Interviewer: The starting design is a 65-residue minibinder: MTEEEKERELERLLKEAIKEAEEEGDEEKYLRLLWLTFEYKYFSDIFGGFDVDDAFKILERIKNQ

Its target is a heme NO-binding domain-containing protein from Pseudomonadota: MKGIVFTEFIELVEDTFSMDMVDDILDDCDLDSGGAYTSVGLYDYNEMLQLVGALSKRSDTPIPDLLHVFGKHLIYKFSSNFSSMFEAAPDAFTFLEGIDNHVHLEVRKLYPDAELPQLGTERPDANTLLMHYQSNRPFAELAYGLMSGAIDYFGEAIEIIREDENTDGTVQTFILKKAG

Co-folded model of the target and the binder:
């Protein structure tokens, strides 16, 4: 996991809580990095799990809620840094399908037998999008936050229904349904 | 090259390719390069997925369209 993901998380904790909270969660963890992240550095994603866990204990906030908030924060930052991607999409479903349609197509051409992406899409009808999260990384709630934030960006009335949930956050199907 | 050196080189090449596509008015290539940057930099990095070596190959395929 690149250091920019960690610096974005630390910045969000500082802005939402305090610099003291940042210091506290760094001290609570046994981080091989020592908590000194550079944006281009590469770090174990388990350090993110440690930081979120420490924040959960200190803030008395469930881990899923913290991951959801972080996912929404990231999509907000992306809408600024990648505005053309958001502006090119006519609606939320087209944008979210973009995750699967632009780069995964090239991956399948290069590696026809490659395992599926960690967030796949299916469009069974005009008002329904299925999103399939599968990873050894327990970040389904972060993916949920990304989807929710994308929907908010487009200002659409879309309900997110969870299906086939496992309790560890590694496998989750999301059913996105347009209202009405 | 180390993984960190590959990351810096990929970022440099992506920025160059995006700038070239924009200057040429190639809107489709420009958008695909932004999606590659986003998916590699954030999505694949957060959730696991294709690595830096894969990203170099995808970049070359997009550039050669």
């Amino acid at each position: 996991m690149k250091g920019i993901v960690f610096t974005e998380f630390i910045e969000l904790v500082e802005d939402t809580f305090s610099m003291d909270m940042v210091d506290d969660i760094l001290d609570d963890c046994d981080l091989d990095s020592g908590g000194a992240y550079t944006s281009v550095g590469l770090y174990d994603y388990n350090e993110m799990l440690q930081l979120v866990g420490a924040l959960s204990k200190r803030s008395d906030t469930p881990i899923p809620d913290l991951l959801h908030v972080f996912g929404k924060h990231l999509i907000y930052k992306f809408s600024s840094n990648f505005s053309s991607m958001f502006e090119a999409a006519p609606d939320a479903f087209t944008f979210l399908e973009g995750i699967d349609n632009h780069v995964h197509l090239e991956v399948r051409k290069l590696y026809p037998d490659a395992e599926l992406p960690q967030l796949g899409t299916e469009r069974p009808d005009a008002n329904t999008l299925l999103m399939h999260y599968q990873s050894n990384r327990p970040f389904a709630e972060l993916a949920y936050g990304l989807m929710s934030g994308a929907i908010d960006y487009f200002g659409e009335a879309i309900e997110i229904i969870r299906e086939d949930e496992n309790t560890d956050g590694t496998v989750q199907t999301f059913i996105l349904k347009k209202a009405g | 090259m180390t993984e960190e050196e590959k990351e810096r080189e990929l970022e440099r090449l992506l920025k160059e390719a995006i700038k070239e596509a924009e200057e040429e008015g190639d809107e489709e290539k420009y958008l695909r390069l932004l999606w590659l940057t986003f998916e590699y930099k954030y999505f694949s990095d957060i959730f696991g997925g294709f690595d830096v070596d894969d990203a170099f190959k995808i970049l070359e395929r997009i550039k050669n369209q």

How does the binder sit?

Designer: Its second helix lies along a hydrophobic surface including target Phe78, Phe82, Met85 and Ile99, flanked by the other two helices. Every structure and outcome here comes from computation, with nothing measured experimentally.

Interviewer: What comes of the binder edits Glu7Ile, Leu34Glu and Phe38Met?

Designer: Glu7 grazes the target, Leu34 touches target Met85, and Phe38 meets Phe78, Phe82 and Met85. The variant ranks higher and becomes the baseline. Ile7 rests against target Lys2, Val40 and Leu42, Glu34 hydrogen-bonds to Ser84, and Met38 keeps its predecessor's partners. Added packing and polar anchoring may both help.

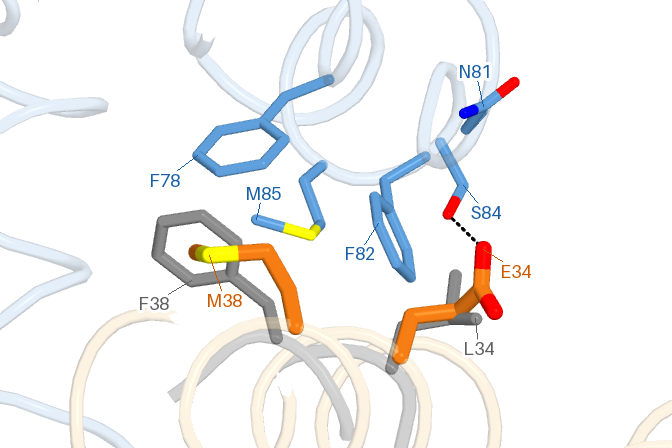
Phe38Met and Leu34Glu, old side chains gray and new orange, with target Phe78, Phe82, Ser84 and Met85 in blue. Each close-up shows one of several predicted models, with close polar atoms joined by dashes; the text goes by what most predictions agree on, which may be fewer bonds.

Interviewer: And Glu11Leu, Tyr42Ile and Asp45His?

Designer: Glu11 brushes target Val40, Tyr42 contacts Ile4, Phe78 and Phe82, and Asp45 salt-bridges Lys2. The modelled interaction gets weaker. Ile42 retains only target Phe78 and His45 loses the salt bridge, either of which could be costly.

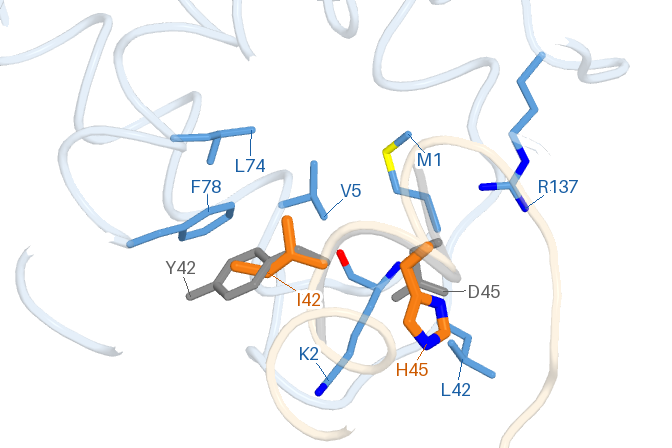
Asp45His and Tyr42Ile beside target Lys2, Phe78 and Arg137.

Interviewer: What about Glu11Arg, Glu39Tyr and Lys41Phe?

Designer: Glu11 and Lys41 hardly reach the target, while Glu39 touches its Val103 and hydrogen-bonds to His104. This ranks higher, and the edits are kept. Arg11 hydrogen-bonds to target Ser39, Tyr39 covers Ile99 and Val103, and Phe41 meets Ile4. Rings plausibly suit these nonpolar patches better than charges.

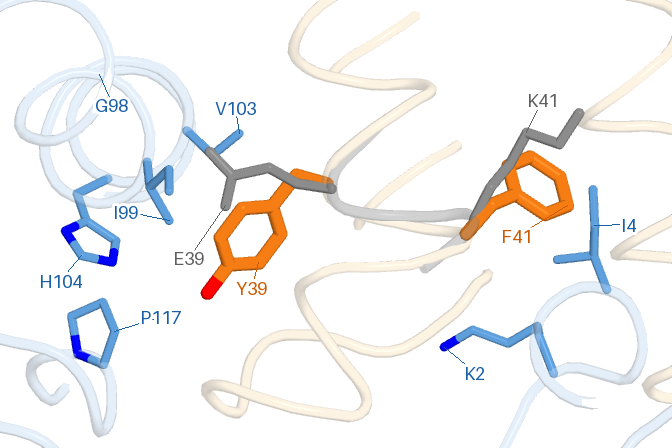
Glu39Tyr and Lys41Phe with target Ile4, Ile99 and Val103.

Interviewer: How do Trp35Val, Gly48Ala and Arg61Glu fare?

Designer: Trp35 nestles among target Met85, Phe95, Gly98 and Ile99, hydrogen-bonding to His102. Gly48 skims target Gln118, and Arg61 touches Lys109. The variant ranks lower. Val35 reaches only target Met85 and His102, without the hydrogen bond, probably leaving the pocket underfilled.

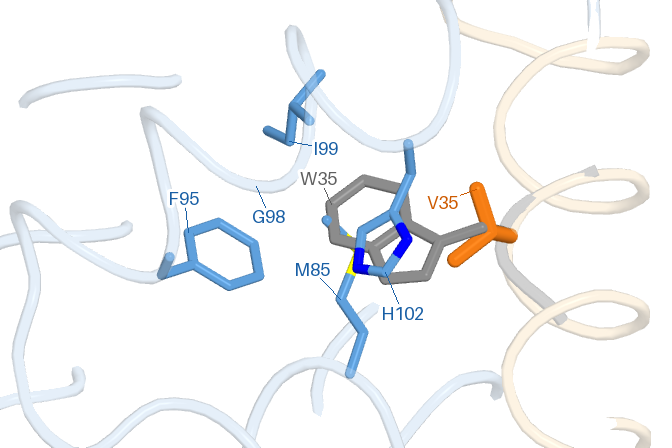
Trp35Val among target Met85, Phe95, Ile99 and His102.

Interviewer: And Arg8Glu, Tyr30Gln, Asp45Asn and Phe50Leu?

Designer: Arg8 touches target Val40, Tyr30 meets Ser84, Asp45 salt-bridges Lys2 and Arg137, and Phe50 contacts Val103. The ranking is about unchanged, so the baseline stays. Asn45 loses both salt bridges but keeps the hydrogen bonds, suggesting that charge is dispensable there.

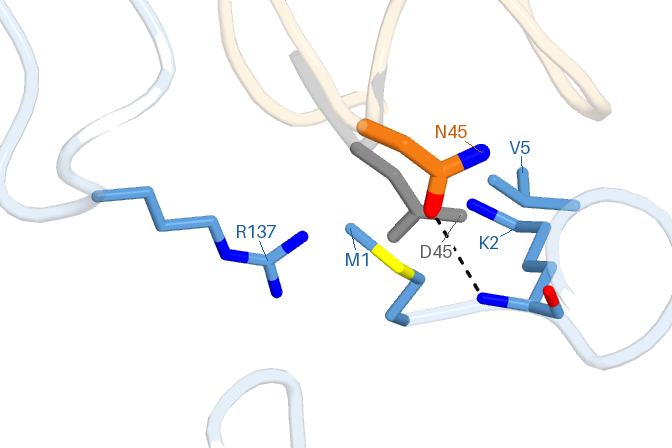
Asp45Asn beside target Met1, Lys2, Val5 and Arg137.

Interviewer: What happens with Glu3Ser, Glu34Ser and Phe41Val?

Designer: Glu3 lies against target Leu42, Glu34 against Phe82 and Met85, and Phe41 against Ile4. Here the modelled interaction weakens. Ser34 loses target Phe82, while the other two keep their partners. Smaller side chains may simply bury less surface.

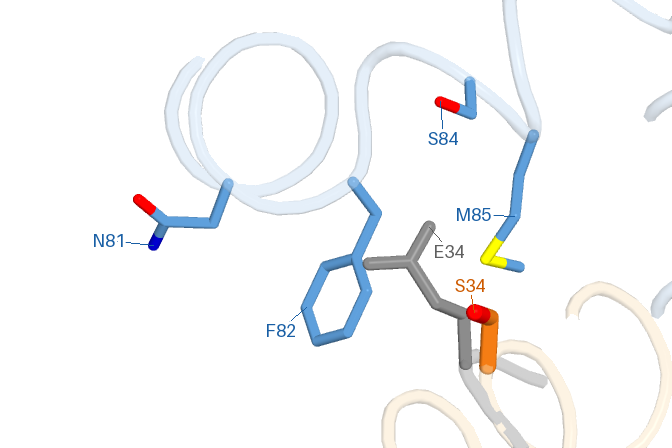
Glu34Ser near target Phe82, Ser84 and Met85.

Interviewer: And with Glu3Tyr, Trp35Leu and Tyr42Ile?

Designer: Glu3 touches target Leu42, Trp35 fills its pocket, and Tyr42 spans Ile4, Phe78 and Phe82. This ranks far lower. Tyr3 adds target Gly41, but Leu35 loses Phe95, Gly98 and the His102 hydrogen bond, and Ile42 trades Phe82 for Leu74. Branched side chains seem poor substitutes for these rings.

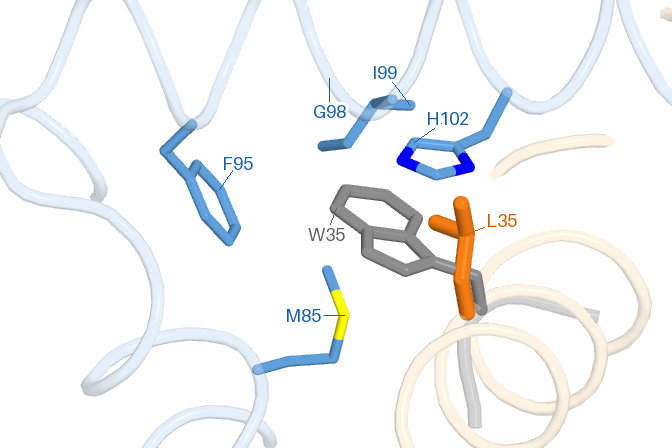
Trp35Leu with target Phe95, Gly98, Ile99 and His102.

Interviewer: What about Tyr30Lys, Leu31Val, Phe43Ile and Phe56Leu?

Designer: Tyr30 touches target Ser84, Leu31 meets Met85 and Ala88, and Phe43 contacts Phe78, Ile99 and Leu146. Binder Phe56 has no consistent target partner. The modelled interaction gets stronger, making this the baseline. Lys30 hydrogen-bonds to target Ser84, as do binder Glu27 and Glu34, and Val31 leans on it. That network may outweigh Ile43 losing target Ile99.

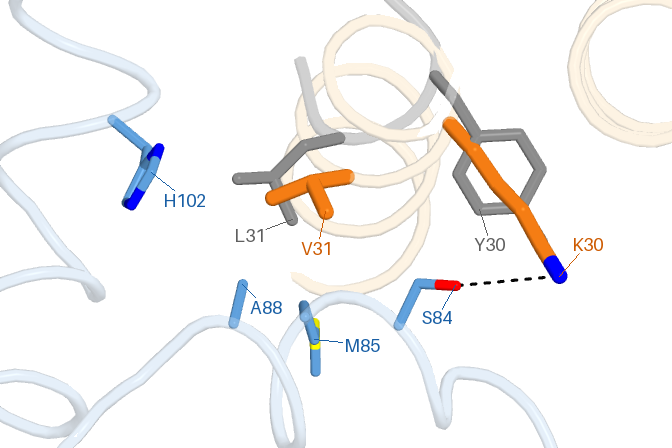
Leu31Val and Tyr30Lys beside target Ser84, Met85 and Ala88.

Interviewer: How about Arg11Ala, Met38Gln and Ile46Thr?

Designer: Arg11 hydrogen-bonds to target Ser39, Met38 contacts Phe78, Phe82 and Met85, and Ile46 meets Tyr133, Leu142 and Leu146. The variant ranks much lower. Ala11 loses the bond, Gln38 loses target Phe82, and Thr46 packs against Leu142 alone. Polar groups probably suit the two hydrophobic sites badly.

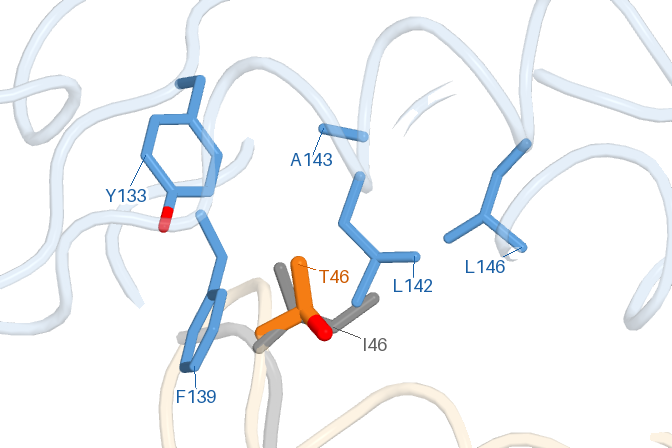
Ile46Thr among target Tyr133, Leu142 and Leu146.

Interviewer: And Lys30Arg, Glu34Gln and Phe41Tyr?

Designer: Lys30 hydrogen-bonds to target Ser84 and Glu34 to the backbone of Ser84 and Met85, while Phe41 touches Ile4. The result is a weaker modelled interaction. Arg30 and Gln34 both bond to target Ser84, but the backbone bonds disappear and Tyr41 only grazes Ile4. A carboxylate may grip that backbone better than an amide.

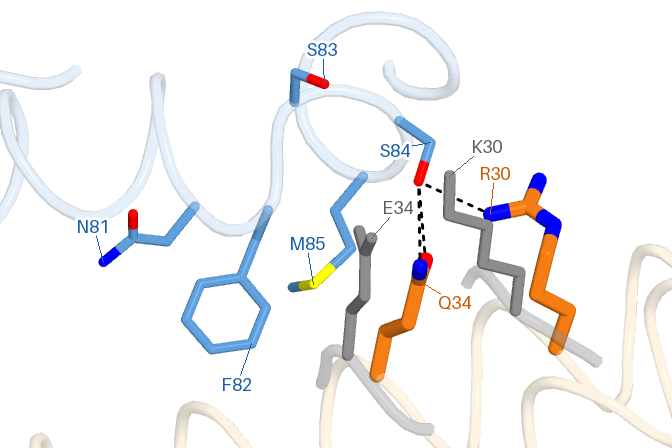
Glu34Gln and Lys30Arg near target Phe82, Ser84 and Met85.

Interviewer: What do Glu34Leu, Gly48Glu, Arg61Gly and Ile62Lys do?

Designer: Glu34 holds that same backbone, Gly48 skims target Ser135 and Arg137, Arg61 touches Lys109, and Ile62 meets Glu106. Together they rank far lower. Glu48 gains hydrogen bonds, but Leu34 makes none and binder positions 61 and 62 largely disengage. Those losses apparently dominate.

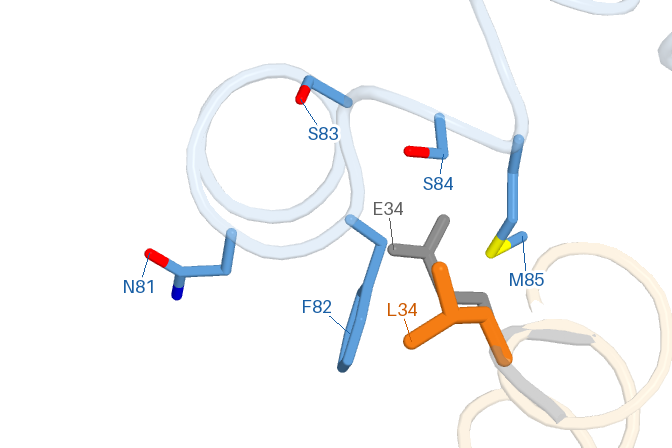
Glu34Leu beside target Phe82, Ser84 and Met85.

Interviewer: And Arg11Ser, Phe41Val, Gly48Gln and Arg61Glu?

Designer: Arg11 engages target Ser39 and Val40, Phe41 touches Ile4, Gly48 makes little contact, and Arg61 meets Lys109. This ranks lower. Val41 keeps target Ile4 and Glu61 shifts to Leu110, while Ser11 nearly loses contact. Shorter reach at binder position 11 may contribute.

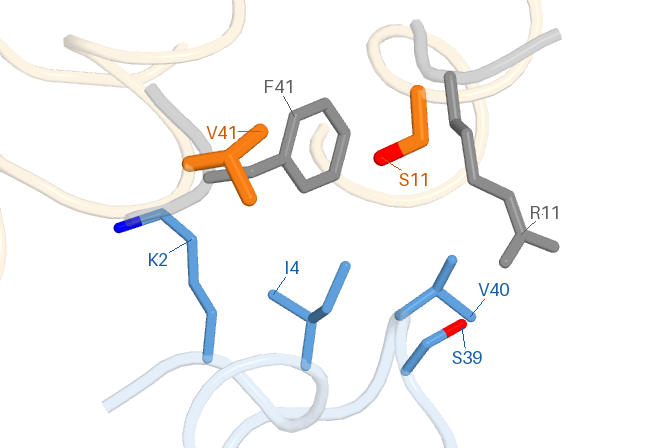
Phe41Val and Arg11Ser with target Ile4, Ser39 and Val40.

Interviewer: What follows from Met38Phe, Tyr39Gln and Phe47Ala?

Designer: Met38 sits against target Phe78, Phe82 and Met85, Tyr39 against Val103, and Phe47 against Tyr133. The modelled interaction gets weaker. Gln39 and Ala47 keep their partners and add others, but Phe38 and binder Tyr42 both lose target Phe82. The rigid ring perhaps disturbs neighbouring packing.

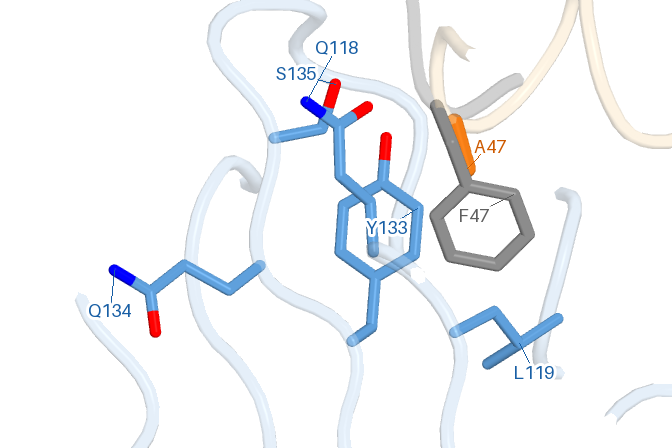
Phe47Ala near target Gln118, Tyr133 and Ser135.

Interviewer: And from Glu34Ile, Trp35Phe and Ile46Leu?

Designer: Glu34 bonds to the target backbone, Trp35 to target His102, and Ile46 contacts Tyr133, Leu142 and Leu146. The variant ranks below the baseline. Ile34 and Phe35 cannot make those side-chain hydrogen bonds, a likely cost, and Leu46 repacks against target Leu142 and Ala143.

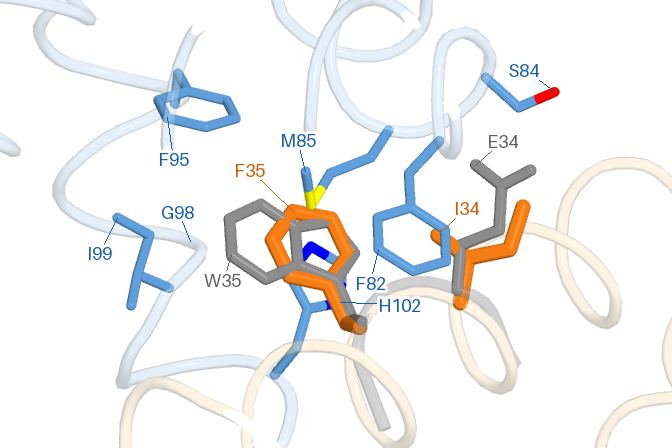
Trp35Phe and Glu34Ile with target Ser84, Met85, Phe95 and His102.

Interviewer: How do Val31Met, Met38Lys, Ile46Tyr and Arg61Trp fare?

Designer: Val31 touches target Ser84, Met85 and Ala88, and Arg61 meets Lys109, while binder Met38 and Ile46 occupy their hydrophobic sites. The modelled interaction becomes far weaker. Met31 moves to target His102, Lys38 keeps only Met85, Tyr46 reaches Gly71 and Leu74, and Trp61 meets Leu110. A charge in one hydrophobic site and bulk in the other may unseat the binder.

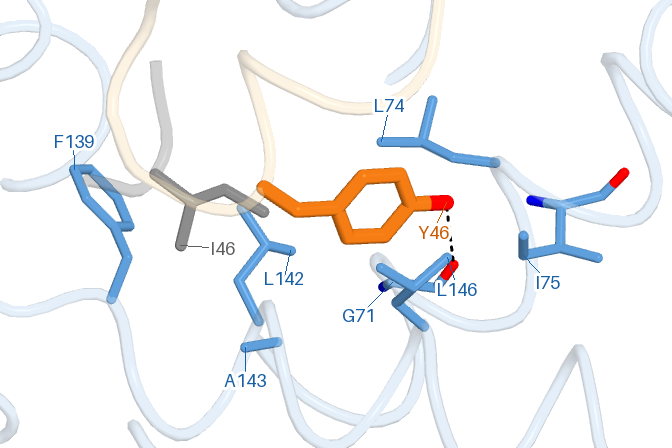
Ile46Tyr among target Gly71, Leu74, Leu142 and Leu146.

Interviewer: What about Arg11Tyr, Phe47Trp and Gly48Ser?

Designer: Arg11 engages target Ser39 and Val40, Phe47 rests on Tyr133, and Gly48 skims Ser135 and Arg137. The ranking holds about level, and the baseline stays. Tyr11 keeps target Val40 but loses Ser39, Trp47 adds Leu119, and the Ser48 backbone bonds to Arg137. Gains and losses may cancel.

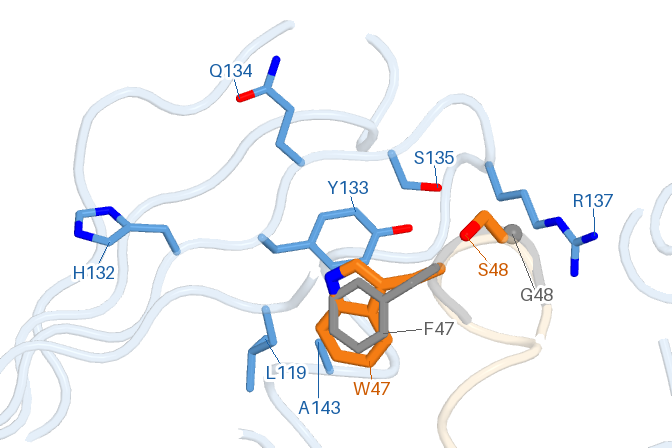
Phe47Trp and Gly48Ser beside target Leu119, Tyr133 and Arg137.

Interviewer: And Lys30Tyr, Glu34Leu, Met38Phe and Gly48Pro?

Designer: Lys30 and Glu34 hydrogen-bond around target Ser84, Glu34 and Met38 both touch target Phe82, and Gly48 brushes Ser135. This variant ranks far lower. Tyr30 keeps its bond and Pro48 meets target Ser135, but Leu34 loses the backbone bonds, and neither it nor Phe38 reaches target Phe82. That loosened patch is a likely cause.

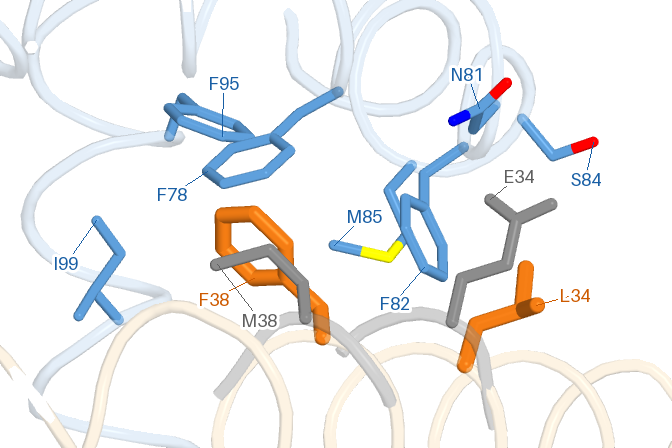
Glu34Leu and Met38Phe with target Phe78, Phe82, Met85 and Phe95.

Interviewer: Which design is best overall?

Designer: The one carrying Glu7Ile, Glu11Arg, Tyr30Lys, Leu31Val, Leu34Glu, Phe38Met, Glu39Tyr, Lys41Phe, Phe43Ile and Phe56Leu. It ranks far higher than the start, with a confidently predicted interface: MTEEEKIRELRRLLKEAIKEAEEEGDEEKKVRLEWLTMYYFYISDIFGGFDVDDALKILERIKNQ

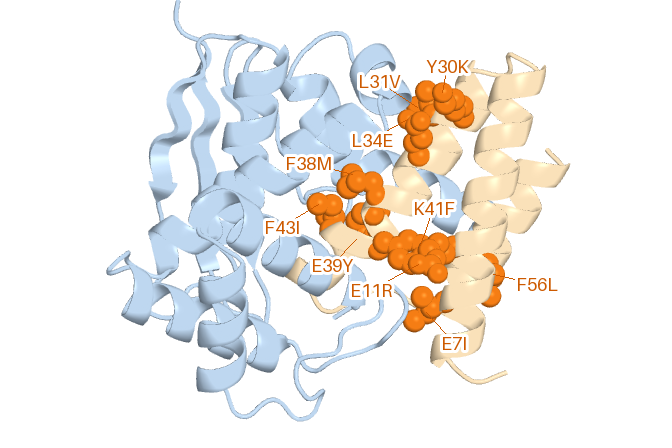
The final complex, target pale blue and binder pale orange, with side chains that differ from the start as orange spheres.

Interviewer: So what does this target want from a binder?

Designer: The edits come in groups, so individual roles are inferred. The predictions favor a second helix with Trp35 filling the pocket by target His102, flexible Met38 and aromatic Tyr42 against target Phe78 and Phe82, Phe41 on target Ile4, and Ile46 against target Leu142 and Leu146. Beside this core they favor hydrogen bonds from binder Glu34 and Lys30 around target Ser84, and on the flanks long side chains such as binder Arg11 and Arg61.

Charge at binder position 45 appears optional, and position 47 seems to accept a larger ring. The predictions argue against shrinking Trp35 or Tyr42, replacing Glu34, or putting polar or aromatic side chains at positions 38 and 46.